Student: The site on this bacterial ArsR family transcriptional regulator has a single tyrosine, set in a helix among mostly nonpolar neighbours.

The target is: MDAAEAIAEKADIAADFMSGLANVHRLRILCELAQGERSVTAIIEATGIAQTSVSQHLAKLKKEGIVDFRREHRTLHYFIADPAVVDIMAILYTKFCKA

The starting nanobody is: QVQLVESGGGSVQAGGSLRLSCAASGSTSSLKMMAWFRQAPGKGREGVAVIGISIIYGDAVKGRFTISQDNAKNTLYLQMNSLKPEDTAMYYCAADDDRAIFKFLEGSDGLAYWGQGTQVTVSS

Here is the predicted structure of the unmutated complex.
């Protein structure tokens, strides 16, 4: 496989990854998780997004390895699990939220 | 339950280097991130560098400062090269049990654990 074919395969993977982030509700959930680990209830309260929508977005993010959770008793605490996503959230913060 | 003690501050001429250390003791295995913050007189606190699942630097120090830690995460370091007078500040070691990267980015004092600080003075 030549270098051009290898780069093309990685571009498809990268585009899929970026598509996982390119959604207003998912970005708002990630902003909340960038402030600390959160239960689903805490995410709902902070974002105002409907419970079923939050659950569906978290499932999608988890399937893609972007978030994960730890169980504490009967509660799931979600967190950002992908270091690249932490870097992206920091870039977005600097570009859009910093003065 | 975590204590942080900074060392390595001092006075240096512009262009010089310093290395800060932060010794962590107590329940250090629970820590999810460690960071350096600084505060100059009359200015707000700002994040300098943070290490968690990723490493992030404040814009003013990128390319000049390097954060690192040992394998046991008991000691955090800040190598400061090419120092400028505007780097003059009290430098604080901080740590948190939570994954709160935005607290670093916004310069928050809301991290769980803080050292007492070490003064860095850069003269022109």
């Amino acid at each position: 496989m030549d270098a051009a074919e290898a780069i093309a395969e990685k571009a498809d993977i990268a585009a899929d990854f970026m598509s996982g982030l390119a959604n207003v509700h998912r970005l708002r959930i990630l902003c909340e998780l960038a402030q600390g680990e959160r239960s689903v209830t805490a995410i709902i309260e902070a974002t105002g997004i409907a419970q079923t929508s939050v659950s569906q977005h978290l499932a999608k993010l988890k399937k893609e390895g972007i978030v994960d959770f730890r169980r504490e008793h009967r509660t799931l605490h979600y967190f950002i699990a992908d270091p690249a996503v932490v870097d992206i959230m920091a870039i977005l913060y600097t570009k859009f939220c910093k003065a | 339950q975590v204590q942080l003690v900074e060392s390595g501050g001092g006075s240096v001429q512009a262009g010089g280097s310093l290395r800060l250390s932060c010794a962590a003791s107590g329940s250090t295995s629970s820590l999810k991130m460690m960071a350096w913050f600084r505060q100059a007189p009359g200015k707000g606190r700002e994040g300098v560098a943070v290490i968690g699942i990723s490493i992030i630097y404040g814009d003013a120090v990128k390319g000049r400062f390097t954060i690192s830690q040992d394998n046991a995460k008991n000691t955090l370091y800040l190598q400061m090269n090419s120092l400028k007078p505007e780097d003059t500040a009290m430098y604080y070691c901080a740590a948190d049990d939570d994954r709160a990267i935005f607290k670093f980015l916004e310069g928050s004092d809301g991290l769980a654990y803080w050292g007492q600080g070490t003064q860095v003075t850069v003269s022109s």

Tutor: We number each chain sequentially, without antibody numbering. Every structure and effect we discuss comes from a computer prediction, not a measurement. Each mutant is compared with the parent sequence, the best design so far.

Student: With binder Phe102 to Val and Leu105 to Phe, is the mutant predicted to bind less or more avidly?

Tutor: Far less avidly, with no reliable pose. In the parent, Phe102 in CDR3 lies against target Cys31, Ala34, Gln35, Met89 and Tyr93, while Leu105 meets Ala90 and Tyr93. Valine may underfill that surface, or the new ring may crowd it.

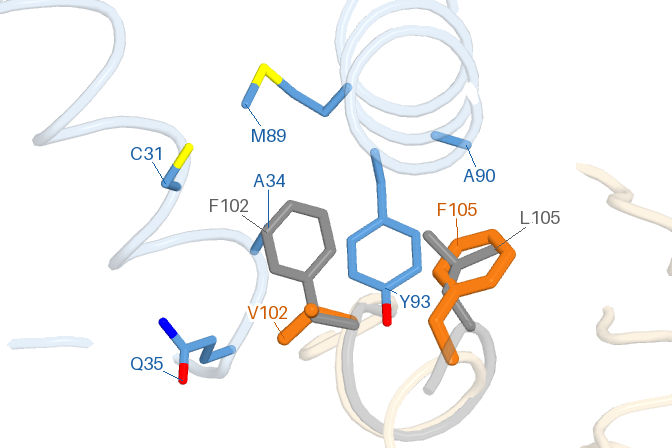
Phe102 to Val and Leu105 to Phe overlaid on the parent pose near target Met89 and Tyr93, with old side chains gray, new ones orange and target residues blue. Here and below, any dashes link polar atoms that lie close in one sampled model; the text follows the consensus of the predictions, so the two can differ.

Student: Would Lys32 to Arg with Ser54 to Asn hurt?

Tutor: Yes, it's predicted to hurt badly, leaving the placement uncertain. Lys32 in CDR1 only grazes target Glu37, but Ser54 in CDR2 nestles against Pro83 and Val86 and hydrogen-bonds to Asp87. Asparagine may be too large there, though the swaps can't be separated.

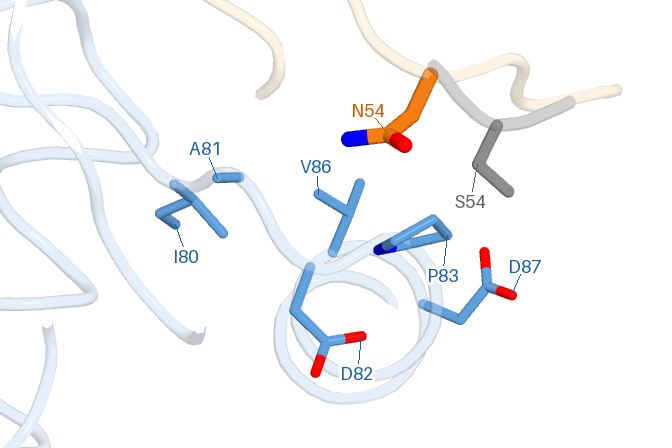
Ser54 to Asn beside target Pro83, Val86 and Asp87.

Student: Does Ile101 to Phe make the binder stick better?

Tutor: Yes, predicted binding improves. This CDR3 position keeps its backbone hydrogen bond to target Ala34 and its contacts with Ala34 and Val86, and the ring also reaches Ile80 and Met89. It probably fills the hydrophobic patch more completely. Phe101 joins the parent sequence.

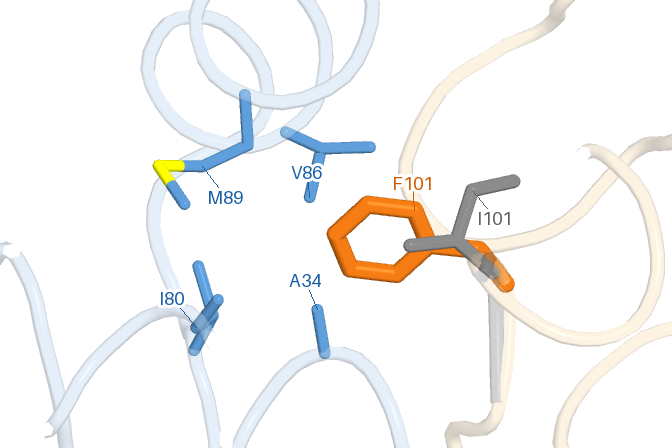
Ile101 to Phe among target Ala34, Ile80, Val86 and Met89.

Student: Is Ile56 to Thr expected to bind less or more avidly?

Tutor: Much less avidly. Ile56 in CDR2 rests on target Ala90, and the mutant has no dependable pose. A shorter, polar side chain may suit that methyl group poorly.

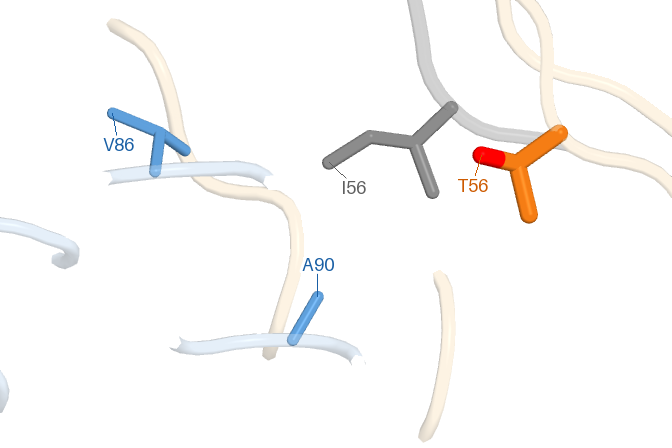
Ile56 to Thr near target Val86 and Ala90.

Student: Would Gly52 to Asn plus Arg99 to Asp do harm?

Tutor: No, it should help, actually. Arg99 gives up a salt bridge to target Glu37 and contact with Phe79, and Asp99 merely skims Leu33 through Gly36. Asn52 brushes Val86, where glycine had no steady contact. These contacts don't explain the gain, but both swaps carry forward.

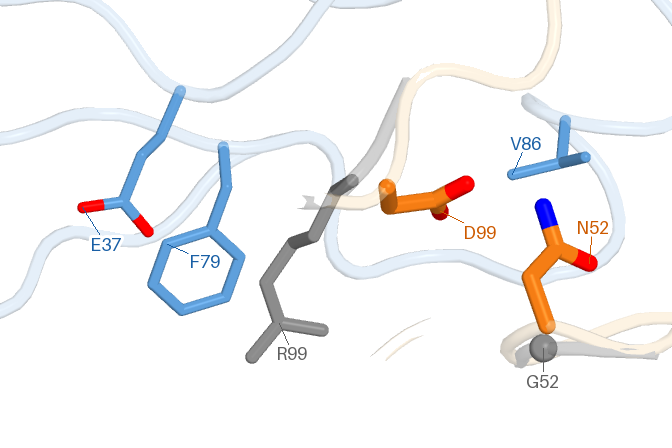
Arg99 to Asp and Gly52 to Asn with target Glu37, Phe79 and Val86.

Student: Does taking Phe101 back to Ile now improve sticking?

Tutor: No, modelled binding gets much worse. The backbone bond to target Ala34 survives, but Ile80 and Met89 drop out of reach, and binder Ile56 loses Ala90. The ring appears to matter in this background too.

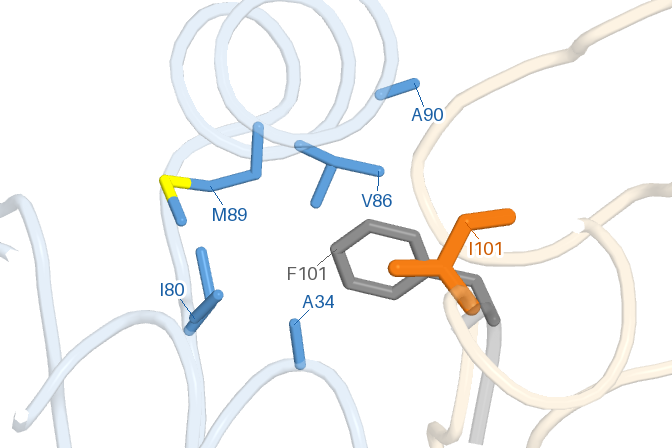
Phe101 to Ile among target Ala34, Ile80, Val86 and Met89.

Student: Less or more avid with Ser54 to Lys and Ile55 to Tyr?

Tutor: Far less, by prediction, and no clear pose emerges. Lysine might seem a good partner for target Asp87, which Ile55 only grazes. But serine already hydrogen-bonds to it from close beside Pro83 and Val86, so either larger residue may lack room.

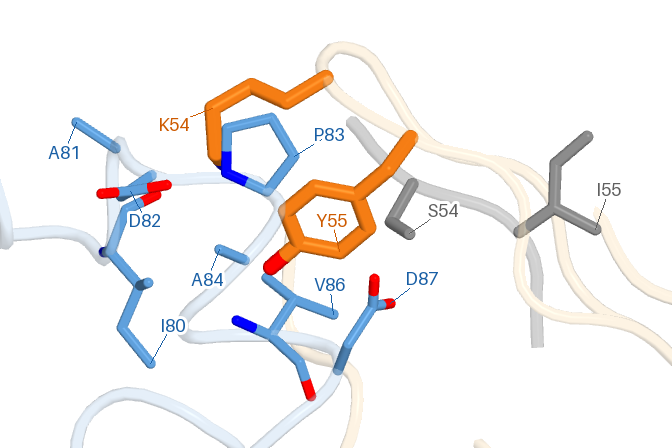
Ser54 to Lys and Ile55 to Tyr overlaid on the parent pose near target Pro83, Val86 and Asp87.

Student: Would Ile55 to Tyr hurt if paired with Ile56 to Gln?

Tutor: Yes, a large loss is predicted, with no trustworthy placement. The pair adds bulk near target Asp87 and puts a polar amide where isoleucine met Ala90. Either could be responsible.

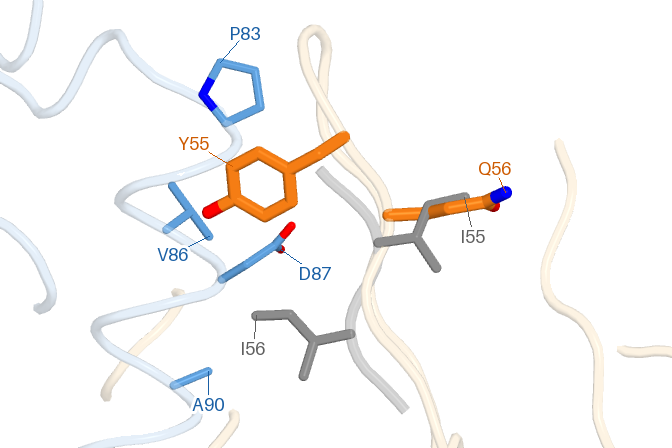
Ile55 to Tyr and Ile56 to Gln overlaid on the parent pose near target Asp87 and Ala90.

Student: Does Ile56 to Val give a better grip?

Tutor: No, the computed grip is much worse. Valine still touches target Ala90, so the contacts don't account for it. Since valine is also nonpolar, polarity alone can't explain this position; isoleucine's length may matter.

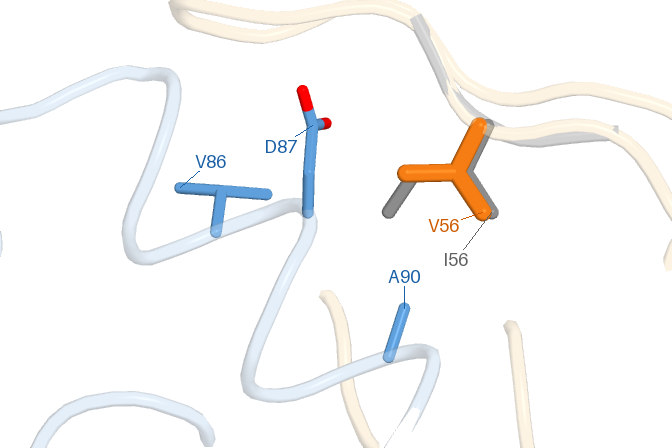
Ile56 to Val near target Val86, Asp87 and Ala90.

Student: Which way does avidity move with Asp99 to Leu and Phe101 to Ser?

Tutor: Sharply down in the prediction, and the pose becomes uncertain. Asp99 has only glancing contacts, whereas Phe101 covers target Ala34, Ile80, Val86 and Met89. Losing the ring is the likelier cause, although leucine could contribute.

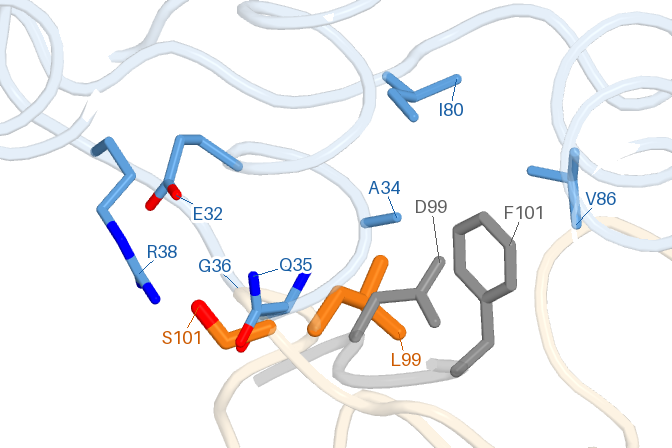
Phe101 to Ser and Asp99 to Leu overlaid on the parent pose near target Ala34, Ile80 and Val86.

Student: Would Ile53 to Trp with Asp98 to Tyr hurt?

Tutor: Yes, it's expected to hurt greatly, with no convincing pose. Ile53 fits against target Ala81, Asp82, Pro83 and Val86. Asp98 sits on Gly36 and hydrogen-bonds to the Glu37 backbone. Large rings may not fit one or both spots.

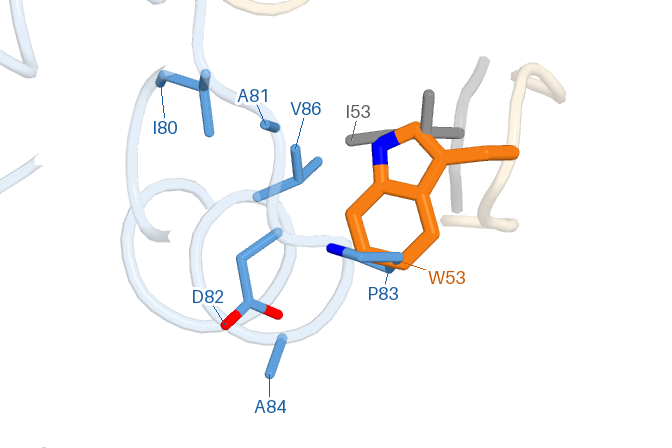
Ile53 to Trp overlaid on the parent pose near target Ala81, Asp82, Pro83 and Val86.

Student: Does Ile56 to Thr together with Asp59 to Glu strengthen the hold?

Tutor: No, the predicted hold is far weaker, and the pose is unreliable. Asp59 scarcely reaches target Thr94, while Ile56 meets Ala90. Threonine alone caused a similar loss, so it may be enough here.

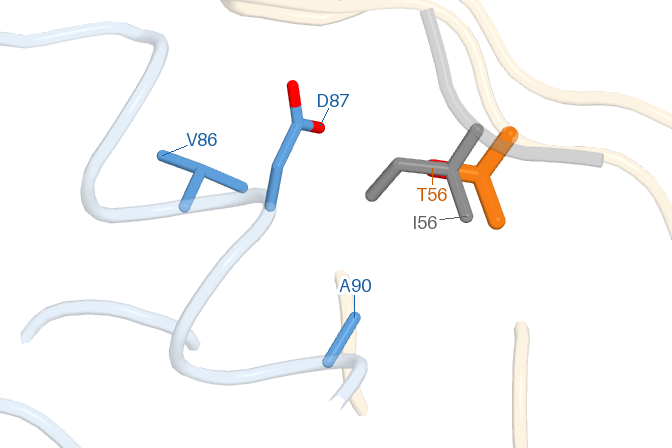
Ile56 to Thr near target Val86, Asp87 and Ala90.

Student: Is a mutant with Asp97 to Gln and Asp98 to Ser less or more avid?

Tutor: More avid, as modelled. Ser98 lies against target Gly36 and Glu37, without aspartate's backbone hydrogen bond but also without its negative charge beside Glu37. Gln97 newly brushes Glu37. Reduced repulsion may explain the gain, though neither swap is isolated. Binder Ile56 and Glu106 lose their close contacts with Ala90 and Tyr93. Both swaps enter the parent sequence.

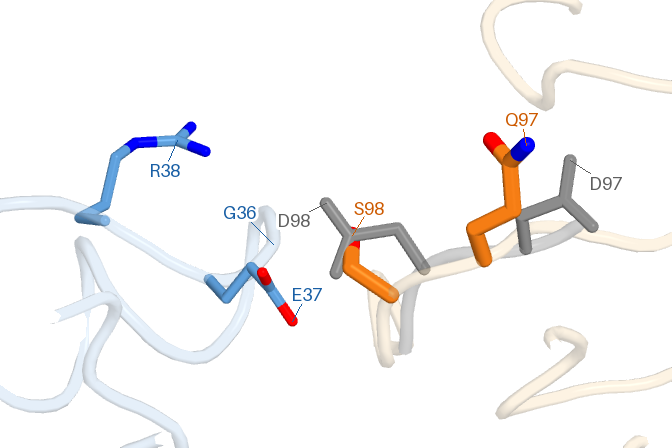
Asp98 to Ser and Asp97 to Gln beside target Gly36 and Glu37.

Student: Would Ile55 to His and Leu105 to Tyr be harmful?

Tutor: Yes, severely so in the prediction, with no settled pose. Ile55 is at the fringe near target Asp87, and Leu105 leans on Ala90 and Tyr93. A ring may crowd either position, but neither swap appears alone.

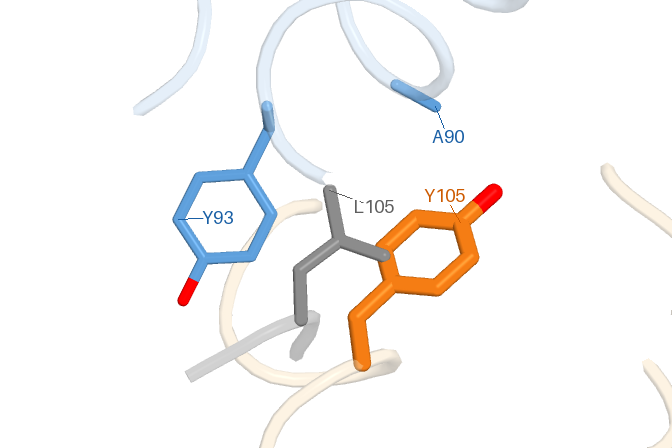
Leu105 to Tyr beside target Ala90 and Tyr93.

Student: Does Ser98 to Asn with Lys103 to Ser make it stick better?

Tutor: No, predicted binding is worse. Asn98 only grazes target Gly36 and Glu37, and position 103 loses its faint touch on Gln35, although binder Glu106 regains Tyr93. Serine may fit position 98 more snugly.

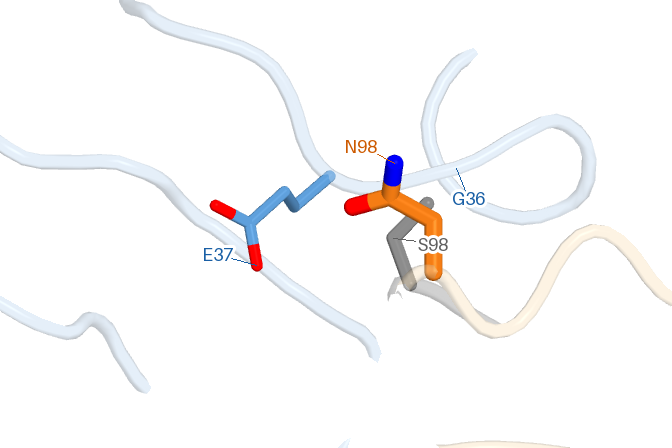
Ser98 to Asn beside target Gly36 and Glu37.

Student: Less or more avid with Ser98 to Leu and Glu106 to Gln?

Tutor: Much less, the prediction says. Leu98 makes no steady contact, Gln106 keeps only a light touch on target Tyr93 and loses Gln35, and binder Ile53 loses Asp82. Neither swap can take the blame alone, but being uncharged at 98 seems insufficient; small size may count too.

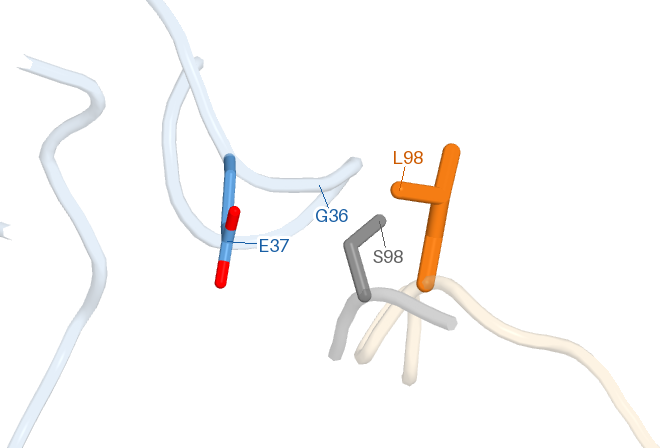
Ser98 to Leu beside target Gly36 and Glu37.

Student: Which design comes out best overall?

Tutor: The one with Gly52 to Asn, Asp97 to Gln, Asp98 to Ser, Arg99 to Asp and Ile101 to Phe. It is predicted to bind far better than the start, with a confidently modelled interface.

Its sequence is: QVQLVESGGGSVQAGGSLRLSCAASGSTSSLKMMAWFRQAPGKGREGVAVINISIIYGDAVKGRFTISQDNAKNTLYLQMNSLKPEDTAMYYCAADQSDAFFKFLEGSDGLAYWGQGTQVTVSS

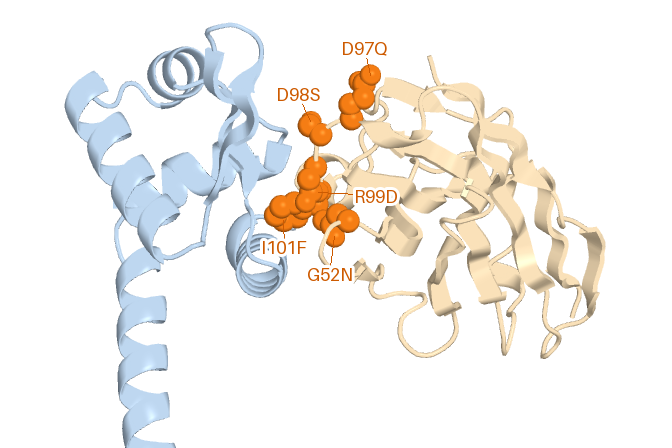
The final complex, with the target pale blue, the binder pale orange and side chains that differ from the start as orange spheres.

Student: So what does this target want from a binder?

Tutor: The predictions favor phenylalanines at binder positions 101 and 102, both hydrogen-bonded through their backbones to target Ala34. Phe101, the best-supported choice, covers Ile80, Val86 and Met89, while Phe102 spans Cys31 to Tyr93, with Leu105 alongside on Ala90 and Tyr93. In CDR2, they favor Ile53 against Pro83, a small Ser54 bonding to Asp87, and isoleucine at 56, even though its Ala90 contact fades. Near Gly36 and Glu37, they favor a small, neutral residue at 98, and the salt bridge from 99 is dispensable.

They argue against shrinking 101 or 56. On the weaker evidence of paired swaps, also avoid shrinking 102, enlarging 54 or 98, and putting rings at 53, 55 or 105.